# Variants of a minibinder against a Campylobacterota periplasmic protein

The target was a periplasmic protein from Campylobacterota.

Target sequence: MRVLILLFTLLSFLSSENYTFLVQPYSKEVELEAKIIAEIATASLHGKIKLFIPHMSEMEEKVYSKYFTLSSKCETSNFVFVNKAVEKESLCDNTNRLFFTNNYRKLLSDEKYFGALFWNKSRPNIVFIQKRLEIKAIELPKTFDQFVENF

Starting binder sequence: SKKLLKFLEKALRRLRKAYRKAKKAGTLRDGLDLVFRLFIDLRDEAKSAAQRKVAREFYLAFLRKLRRYAATGDDSDGDVLAAYRKLLREALD

Co-folded model of the target and the binder:
């Protein structure tokens, strides 16, 4: 919607908004998302985290590199974040890595995702699936107990 | 407790309302989304583990009800009534 509005607005706003129009601005949601996912990944894994983001945007790279060592390939990662814009993915297996998403529909329909972060009424929400945490032997701090569901 | 009983009544009323909207949503996926999002709202409002359990148990009951309705047209309240009786008994103890 905002991109469409910017495209239809003529030169009067280009002089003041051309950086915003040409370079997508930082999203407060993406920055908060990355911070929360970093806390989750740190709680879920022991050791160095190597994050893979399929079809990573320039904005995602800029934001997530503040908190993560980014992997260029799924196979060399131990933590995979699948963005809600990614409809289909051909990804490496989940044997030695954890899969997380910001698309709760993927969480509910695909067993490889142990949890999801998503926005509801402009607030972040987290759901972890207990059986999937158990399968991956993930022990989360008790502060995360309120987000664990046994669907 | 009195607070738990108030939350139980609120959760049932709001999930029933969301379920009625979900039946009219056009697709099962959209209906499931409406019920799930209200569960998340209730979970955010919950102040205790007991209240979170209420939100979860009613969500699961309405989820089963919606899926059965979509598959068969059966709109019976059996799962919801069972969840209600169980949760009410626990709230009065």
């Amino acid at each position: 919607m905002r991109v469409l509005i910017l495209l239809f607005t003529l030169l009067s706003f280009l002089s003041s908004e051309n950086y915003t129009f040409l370079v997508q601005p930082y999203s407060k949601e993406v920055e908060l998302e990355a911070k929360i996912i970093a806390e989750i990944a740190t709680a879920s894994l022991h050791g160095k985290i190597k994050l893979f983001i399929p079809h990573m945007s320039e904005m995602e790279e800029k934001v997530y590199s503040k908190y993560f060592t980014l992997s260029s390939k799924c196979e060399t990662s131990n933590f995979v974040f699948v963005n809600k814009a990614v409809e289909k993915e051909s990804l490496c297996d989940n044997t030695n890595r954890l899969f997380f998403t910001n698309n709760y529909r993927k969480l509910l329909s695909d067993e490889k995702y142990f949890g999801a972060l998503f926005w509801n009424k402009s607030r972040p929400n987290i759901v972890f699936i207990q059986k999937r945490l158990e399968i991956k032997a993930i022990e989360l701090p008790k502060t995360f107990d309120q987000f664990v569901e046994n669907f | 407790s009195k607070k738990l009983l108030k939350f139980l009544e609120k959760a049932l009323r709001r999930l029933r309302k969301a379920y009625r909207k979900a039946k009219k949503a056009g697709t099962l996926r959209d209906g499931l989304d409406l019920v799930f999002r209200l569960f998340i709202d209730l979970r955010d409002e919950a102040k205790s583990a007991a209240q979170r359990k209420v939100a979860r148990e009613f969500y699961l009951a309405f989820l089963r009800k919606l899926r059965r309705y979509a598959a068969t047209g059966d709109d019976s309240d059996g799962d919801v009534l069972a969840a209600y009786r169980k949760l009410l008994r626990e709230a009065l103890d």

All structures and binding effects described here were computed, not measured.

Mutant 1. F36I vs. the starting design, the first incumbent: far weaker predicted binding. F36, on the binder's second helix, had nestled among target residues Y104, L108, F118 and F151, and the mutant could not be placed reliably on the target. Isoleucine is also hydrophobic, but it probably lacked the reach and flat surface needed to fill this largely aromatic patch.

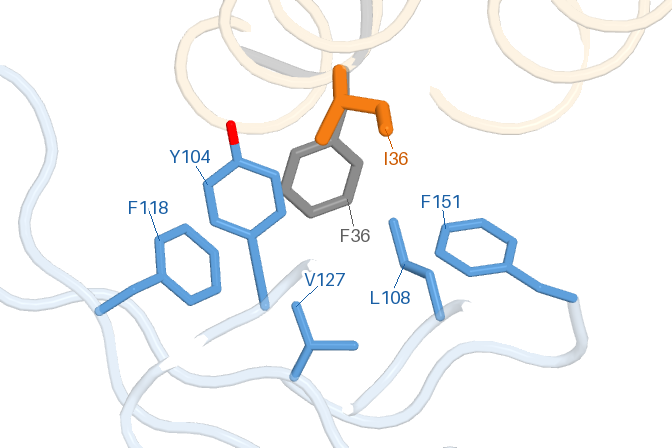
F36I laid onto the earlier design's pose, with the old side chain in gray, the new one in orange and target residues Y104, L108, F118, V127 and F151 in blue. In every panel, a dashed line is a polar contact in that particular model; the description keeps to bonds found in a majority of the models.

Mutant 2. Relative to the incumbent, D33V+R37N+R43K greatly reduced predicted binding. On binder helix 2, D33 had lain against target Y104 and formed a salt bridge with target R105, while R37 had hydrogen-bonded to target N120. Binder R43 had bonded to the backbone of target I126 and paired with target E149. No convincing complex emerged, and the loss could not be assigned to any one mutation.

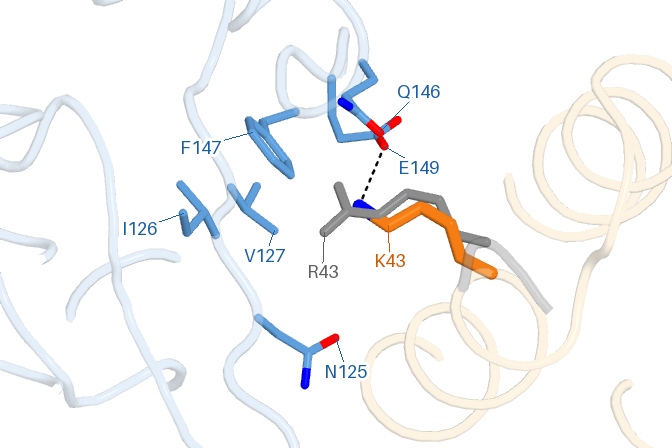
R43K beside target residues I126, F147 and E149.

Mutant 3. Predicted affinity after R43M: far below the incumbent's. Methionine is long and flexible, but it can supply neither the hydrogen bond to the backbone of target I126 nor the salt bridge to target E149. The binder's placement became uncertain, suggesting that arginine's charged tip had helped to anchor it.

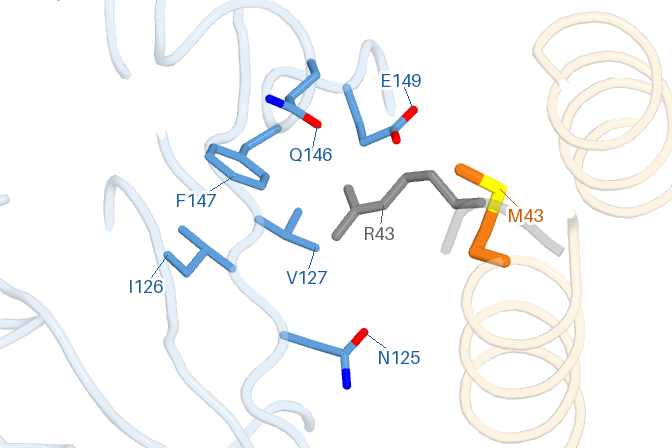
R43M with target residues I126, V127 and E149.

Mutant 4. D44L vs. the incumbent: much weaker computed binding. D44, on binder helix 2, had only grazed target N125, yet the mutant had no well-defined binding mode. So slight a contact did not explain the loss, although a purely nonpolar side chain may have been a poor neighbor for the target's amide.

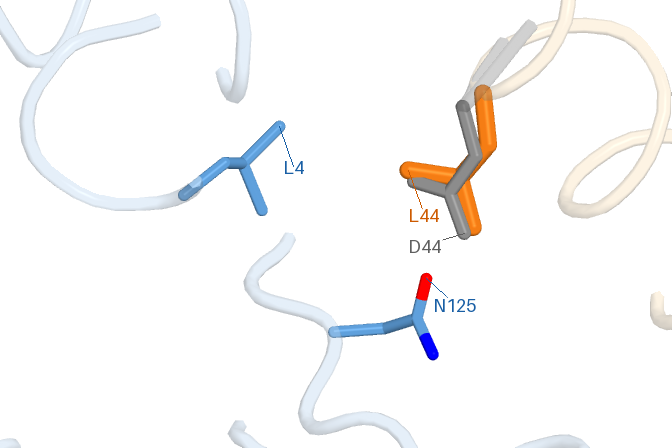
D44L with target residues L4 and N125.

Mutant 5. What F36V did to predicted binding, relative to the incumbent, was reduce it sharply. The ring that had touched target Y104, L108, F118 and F151 was gone, and no dependable complex was obtained. Valine, like isoleucine, is smaller than phenylalanine and branches near the backbone, so the result again suggested that hydrophobicity alone was insufficient here.

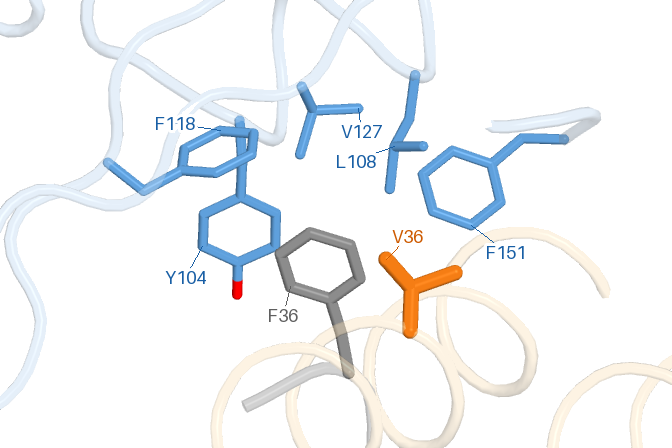
F36V among target residues Y104, L108, F118 and F151.

Mutant 6. Expected affinity after F39W: lower than the incumbent's. F39, on binder helix 2, had rested against target E149 and F151, whereas the tryptophan's contacts could not be established. The side chain remained aromatic, so the larger ring system may simply have fitted the space less well.

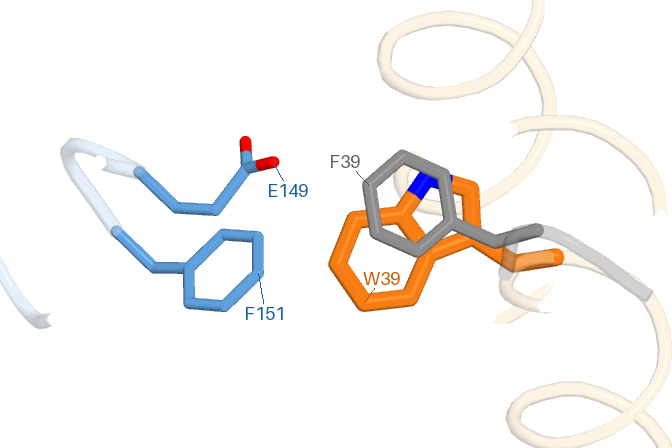
F39W next to target residues E149 and F151.

Mutant 7. R37H+R52Y+R56N vs. the incumbent: weaker predicted binding. Binder R37 had hydrogen-bonded to target N120, while on binder helix 3, R52 had brushed target Q146 and R56 had formed a salt bridge with target E149. The mutant's position on the target was unresolved. Neutral asparagine could not have kept that salt bridge, a plausible cost, but the effects of the mutations were not separable.

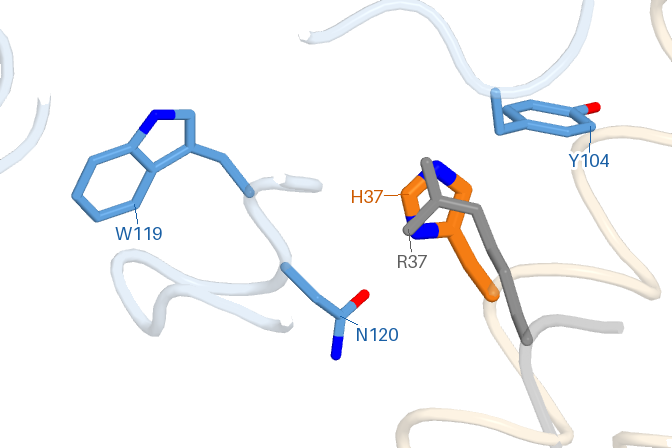
R37H near target residues Y104, W119 and N120.

Mutant 8. Relative to the incumbent, D44P greatly reduced modelled binding. Binder D44 had made only glancing contact with target N125, and the mutant gave no trustworthy arrangement of the chains. Proline lacks the backbone NH that a helix uses for hydrogen bonding, so it probably distorted helix 2 right beside the binder's R43.

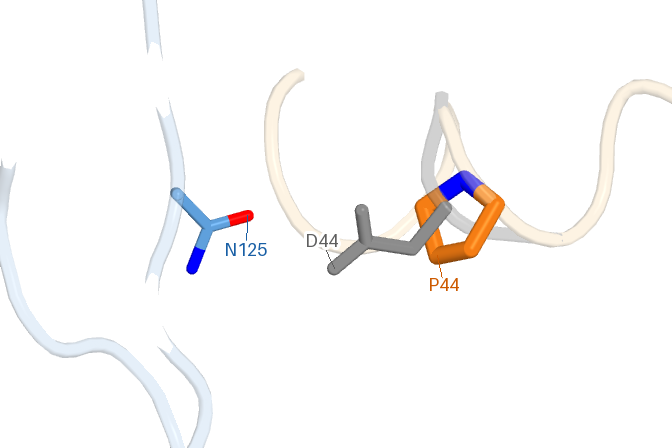
D44P beside target residue N125.

Mutant 9. Predicted affinity after R37L: greatly improved over the incumbent's. Binder position 37 gave up its hydrogen bond to target N120 and instead packed against target Y104, while binder I40 lost its contact with target N120. Leucine favors helices and offers a nonpolar surface to a tyrosine ring, which apparently outweighed the lost interactions. This mutant became the incumbent.

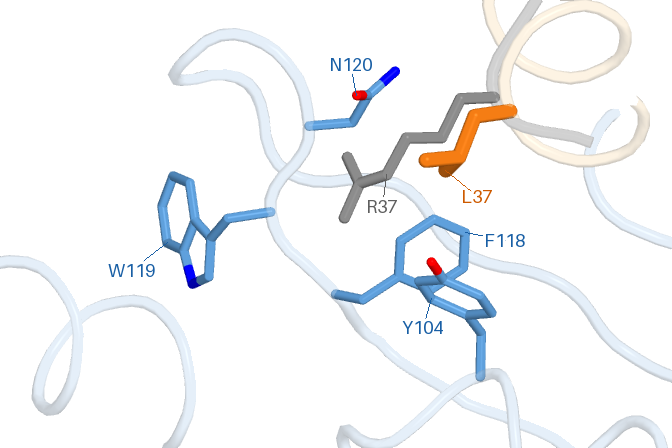
R37L with target residues Y104, F118, W119 and N120.

Mutant 10. R43Y vs. the new incumbent: far weaker computed binding. Binder R43 had still joined the backbone of target I126 to target E149, and without it no clear binding mode remained. Tyrosine can donate a hydrogen bond, but it is rigid and uncharged. Together with R43M, this suggested a need for arginine's combination of reach, hydrogen bonding and positive charge.

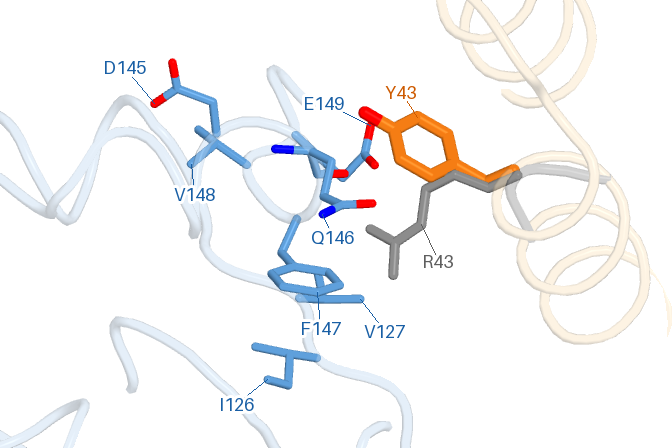
R43Y laid onto the earlier design's pose, near target residues I126, Q146, F147 and E149.

Mutant 11. What D44N did to predicted binding, relative to the incumbent, was improve it. The binder's aspartate had scarcely reached target R123 and N125, whereas asparagine packed against the former and hydrogen-bonded to the latter. An amide is about the size of a carboxylate but can donate as well as accept hydrogen bonds, which probably suited target N125. D44N was carried forward with R37L.

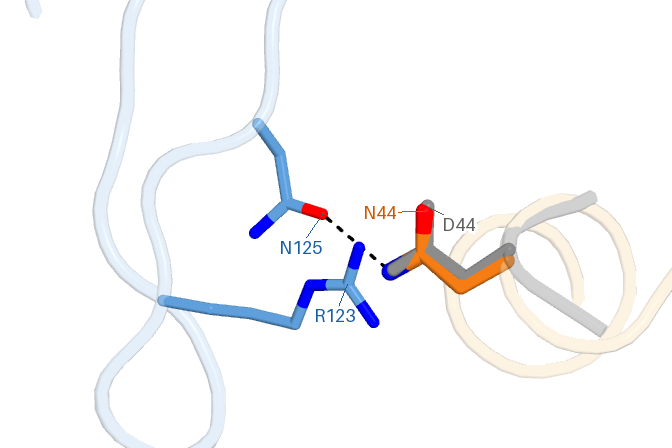
D44N with target residues R123 and N125.

Mutant 12. Expected affinity after R64K: about the same as the incumbent's. Neither side chain at this position on binder helix 3 made lasting contact with the target. The exchange also preserved the positive charge, consistent with its lack of effect. The incumbent kept R64.

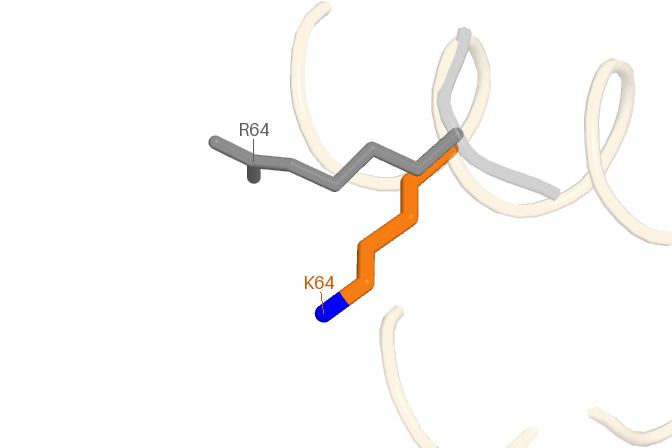
R64K, with no target residue close enough to be drawn.

Mutant 13. R29Q vs. the incumbent: stronger predicted binding. R29, on binder helix 2, had lain against target R105, bringing like charges together. Glutamine kept the packing without the charge, and so probably relieved a repulsion. Elsewhere, binder L37 gained contact with target N120, and binder D33 stopped packing against target R105 but retained their salt bridge. R29Q joined the incumbent.

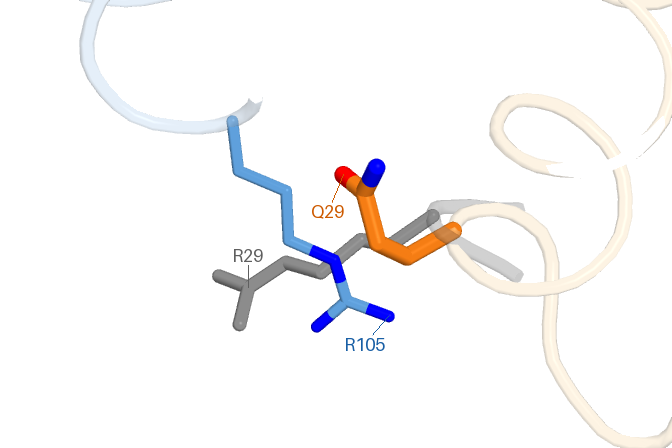
R29Q beside target residue R105.

Mutant 14. Relative to the incumbent, L38T+L60I+L88R improved modelled binding. On binder helix 3, I60 touched target F151 as L60 had done. Binder positions 38, on helix 2, and 88, on helix 4, had no persistent target contact before or after. Binder R43 newly packed against target F147, perhaps reflecting a small shift in fit, but no single mutation could be credited. All three were carried forward.

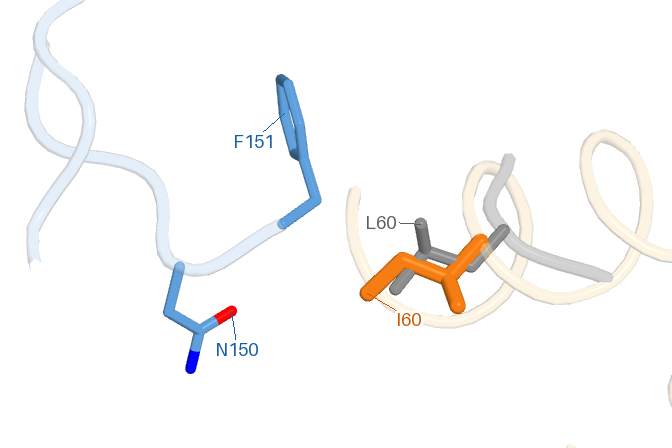
L60I near target residues N150 and F151.

Mutant 15. Predicted affinity after N44Y: essentially unchanged from the incumbent's. Tyrosine kept the packing against target R123 but lost the hydrogen bond to target N125, while binder D41 gained a salt bridge with target R123. These changes may have offset each other, and the position evidently had room for a large side chain with a polar tip. The incumbent kept N44.

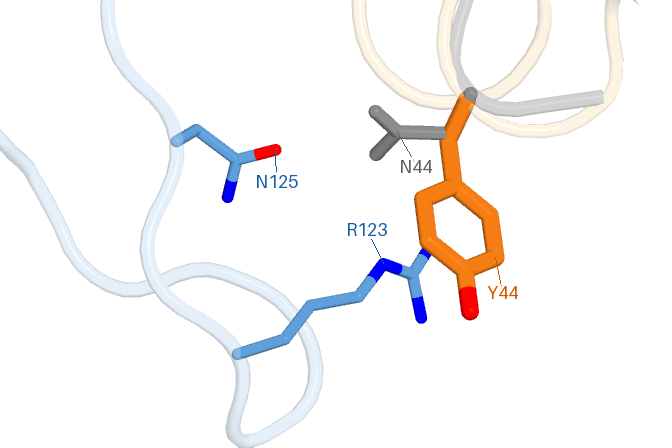
N44Y with target residues R123 and N125.

Mutant 16. S76D vs. the incumbent: roughly equivalent computed binding. Position 76 lay in a binder loop, where neither serine nor aspartate engaged the target consistently. The added negative charge was presumably too remote to matter, and the mutation was not retained.

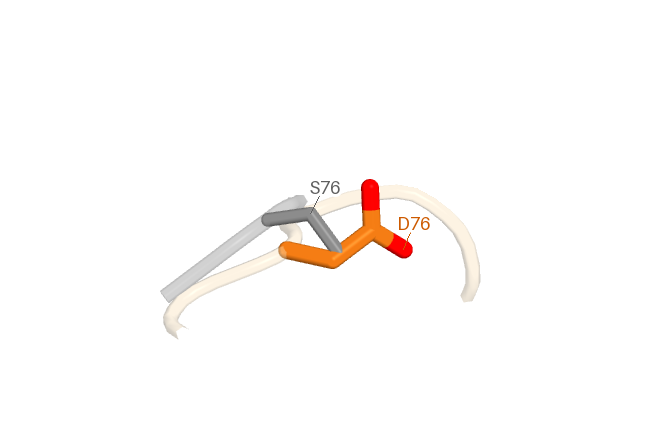
S76D, with no target residue near enough to appear.

The best design overall was mutant 14, which carried R29Q+R37L+L38T+D44N+L60I+L88R. It was predicted to bind far better than the starting design, and its interface was modelled with confidence.

Final binder sequence: SKKLLKFLEKALRRLRKAYRKAKKAGTLQDGLDLVFLTFIDLRNEAKSAAQRKVAREFYIAFLRKLRRYAATGDDSDGDVLAAYRKLRREALD

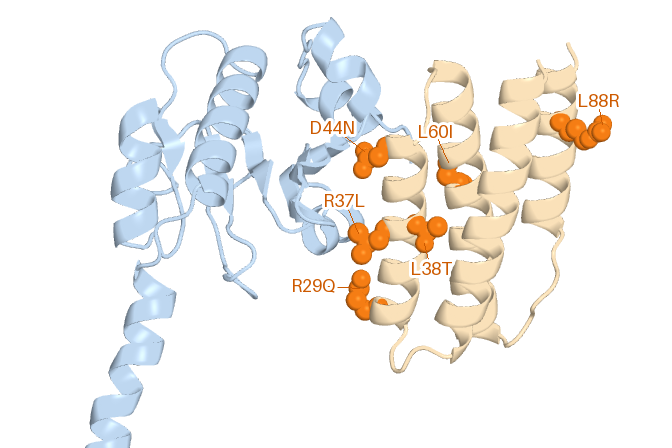
The whole final complex, with the target in pale blue, the binder in pale orange and the side chains that differ from the start as orange spheres.

The predictions favored a binder whose second helix presented a hydrophobic center. Phenylalanine at 36 covered target Y104, L108 and F118, leucine at 37 met target Y104 and N120, and phenylalanine at 39 lay against target E149 and F151. Binder I40 extended this surface to target F118, and binder Y59 and I60 reached target F151 from helix 3.

Around that center, the predictions favored matched polar side chains: arginine at binder position 43 for target E149 and the backbone of target I126, neutral glutamine at 29 beside target R105, and asparagine or tyrosine at 44 beside target R123. In the final model, binder D30 and D33 also paired with target R105, binder D41 with target K121, and binder R56 with target E149, although none of these binder residues was tested alone.

The binder changes to avoid, according to the predictions, were smaller branched residues at 36, tryptophan at 39, uncharged replacements at 43, leucine or proline at 44, and a positive charge at 29.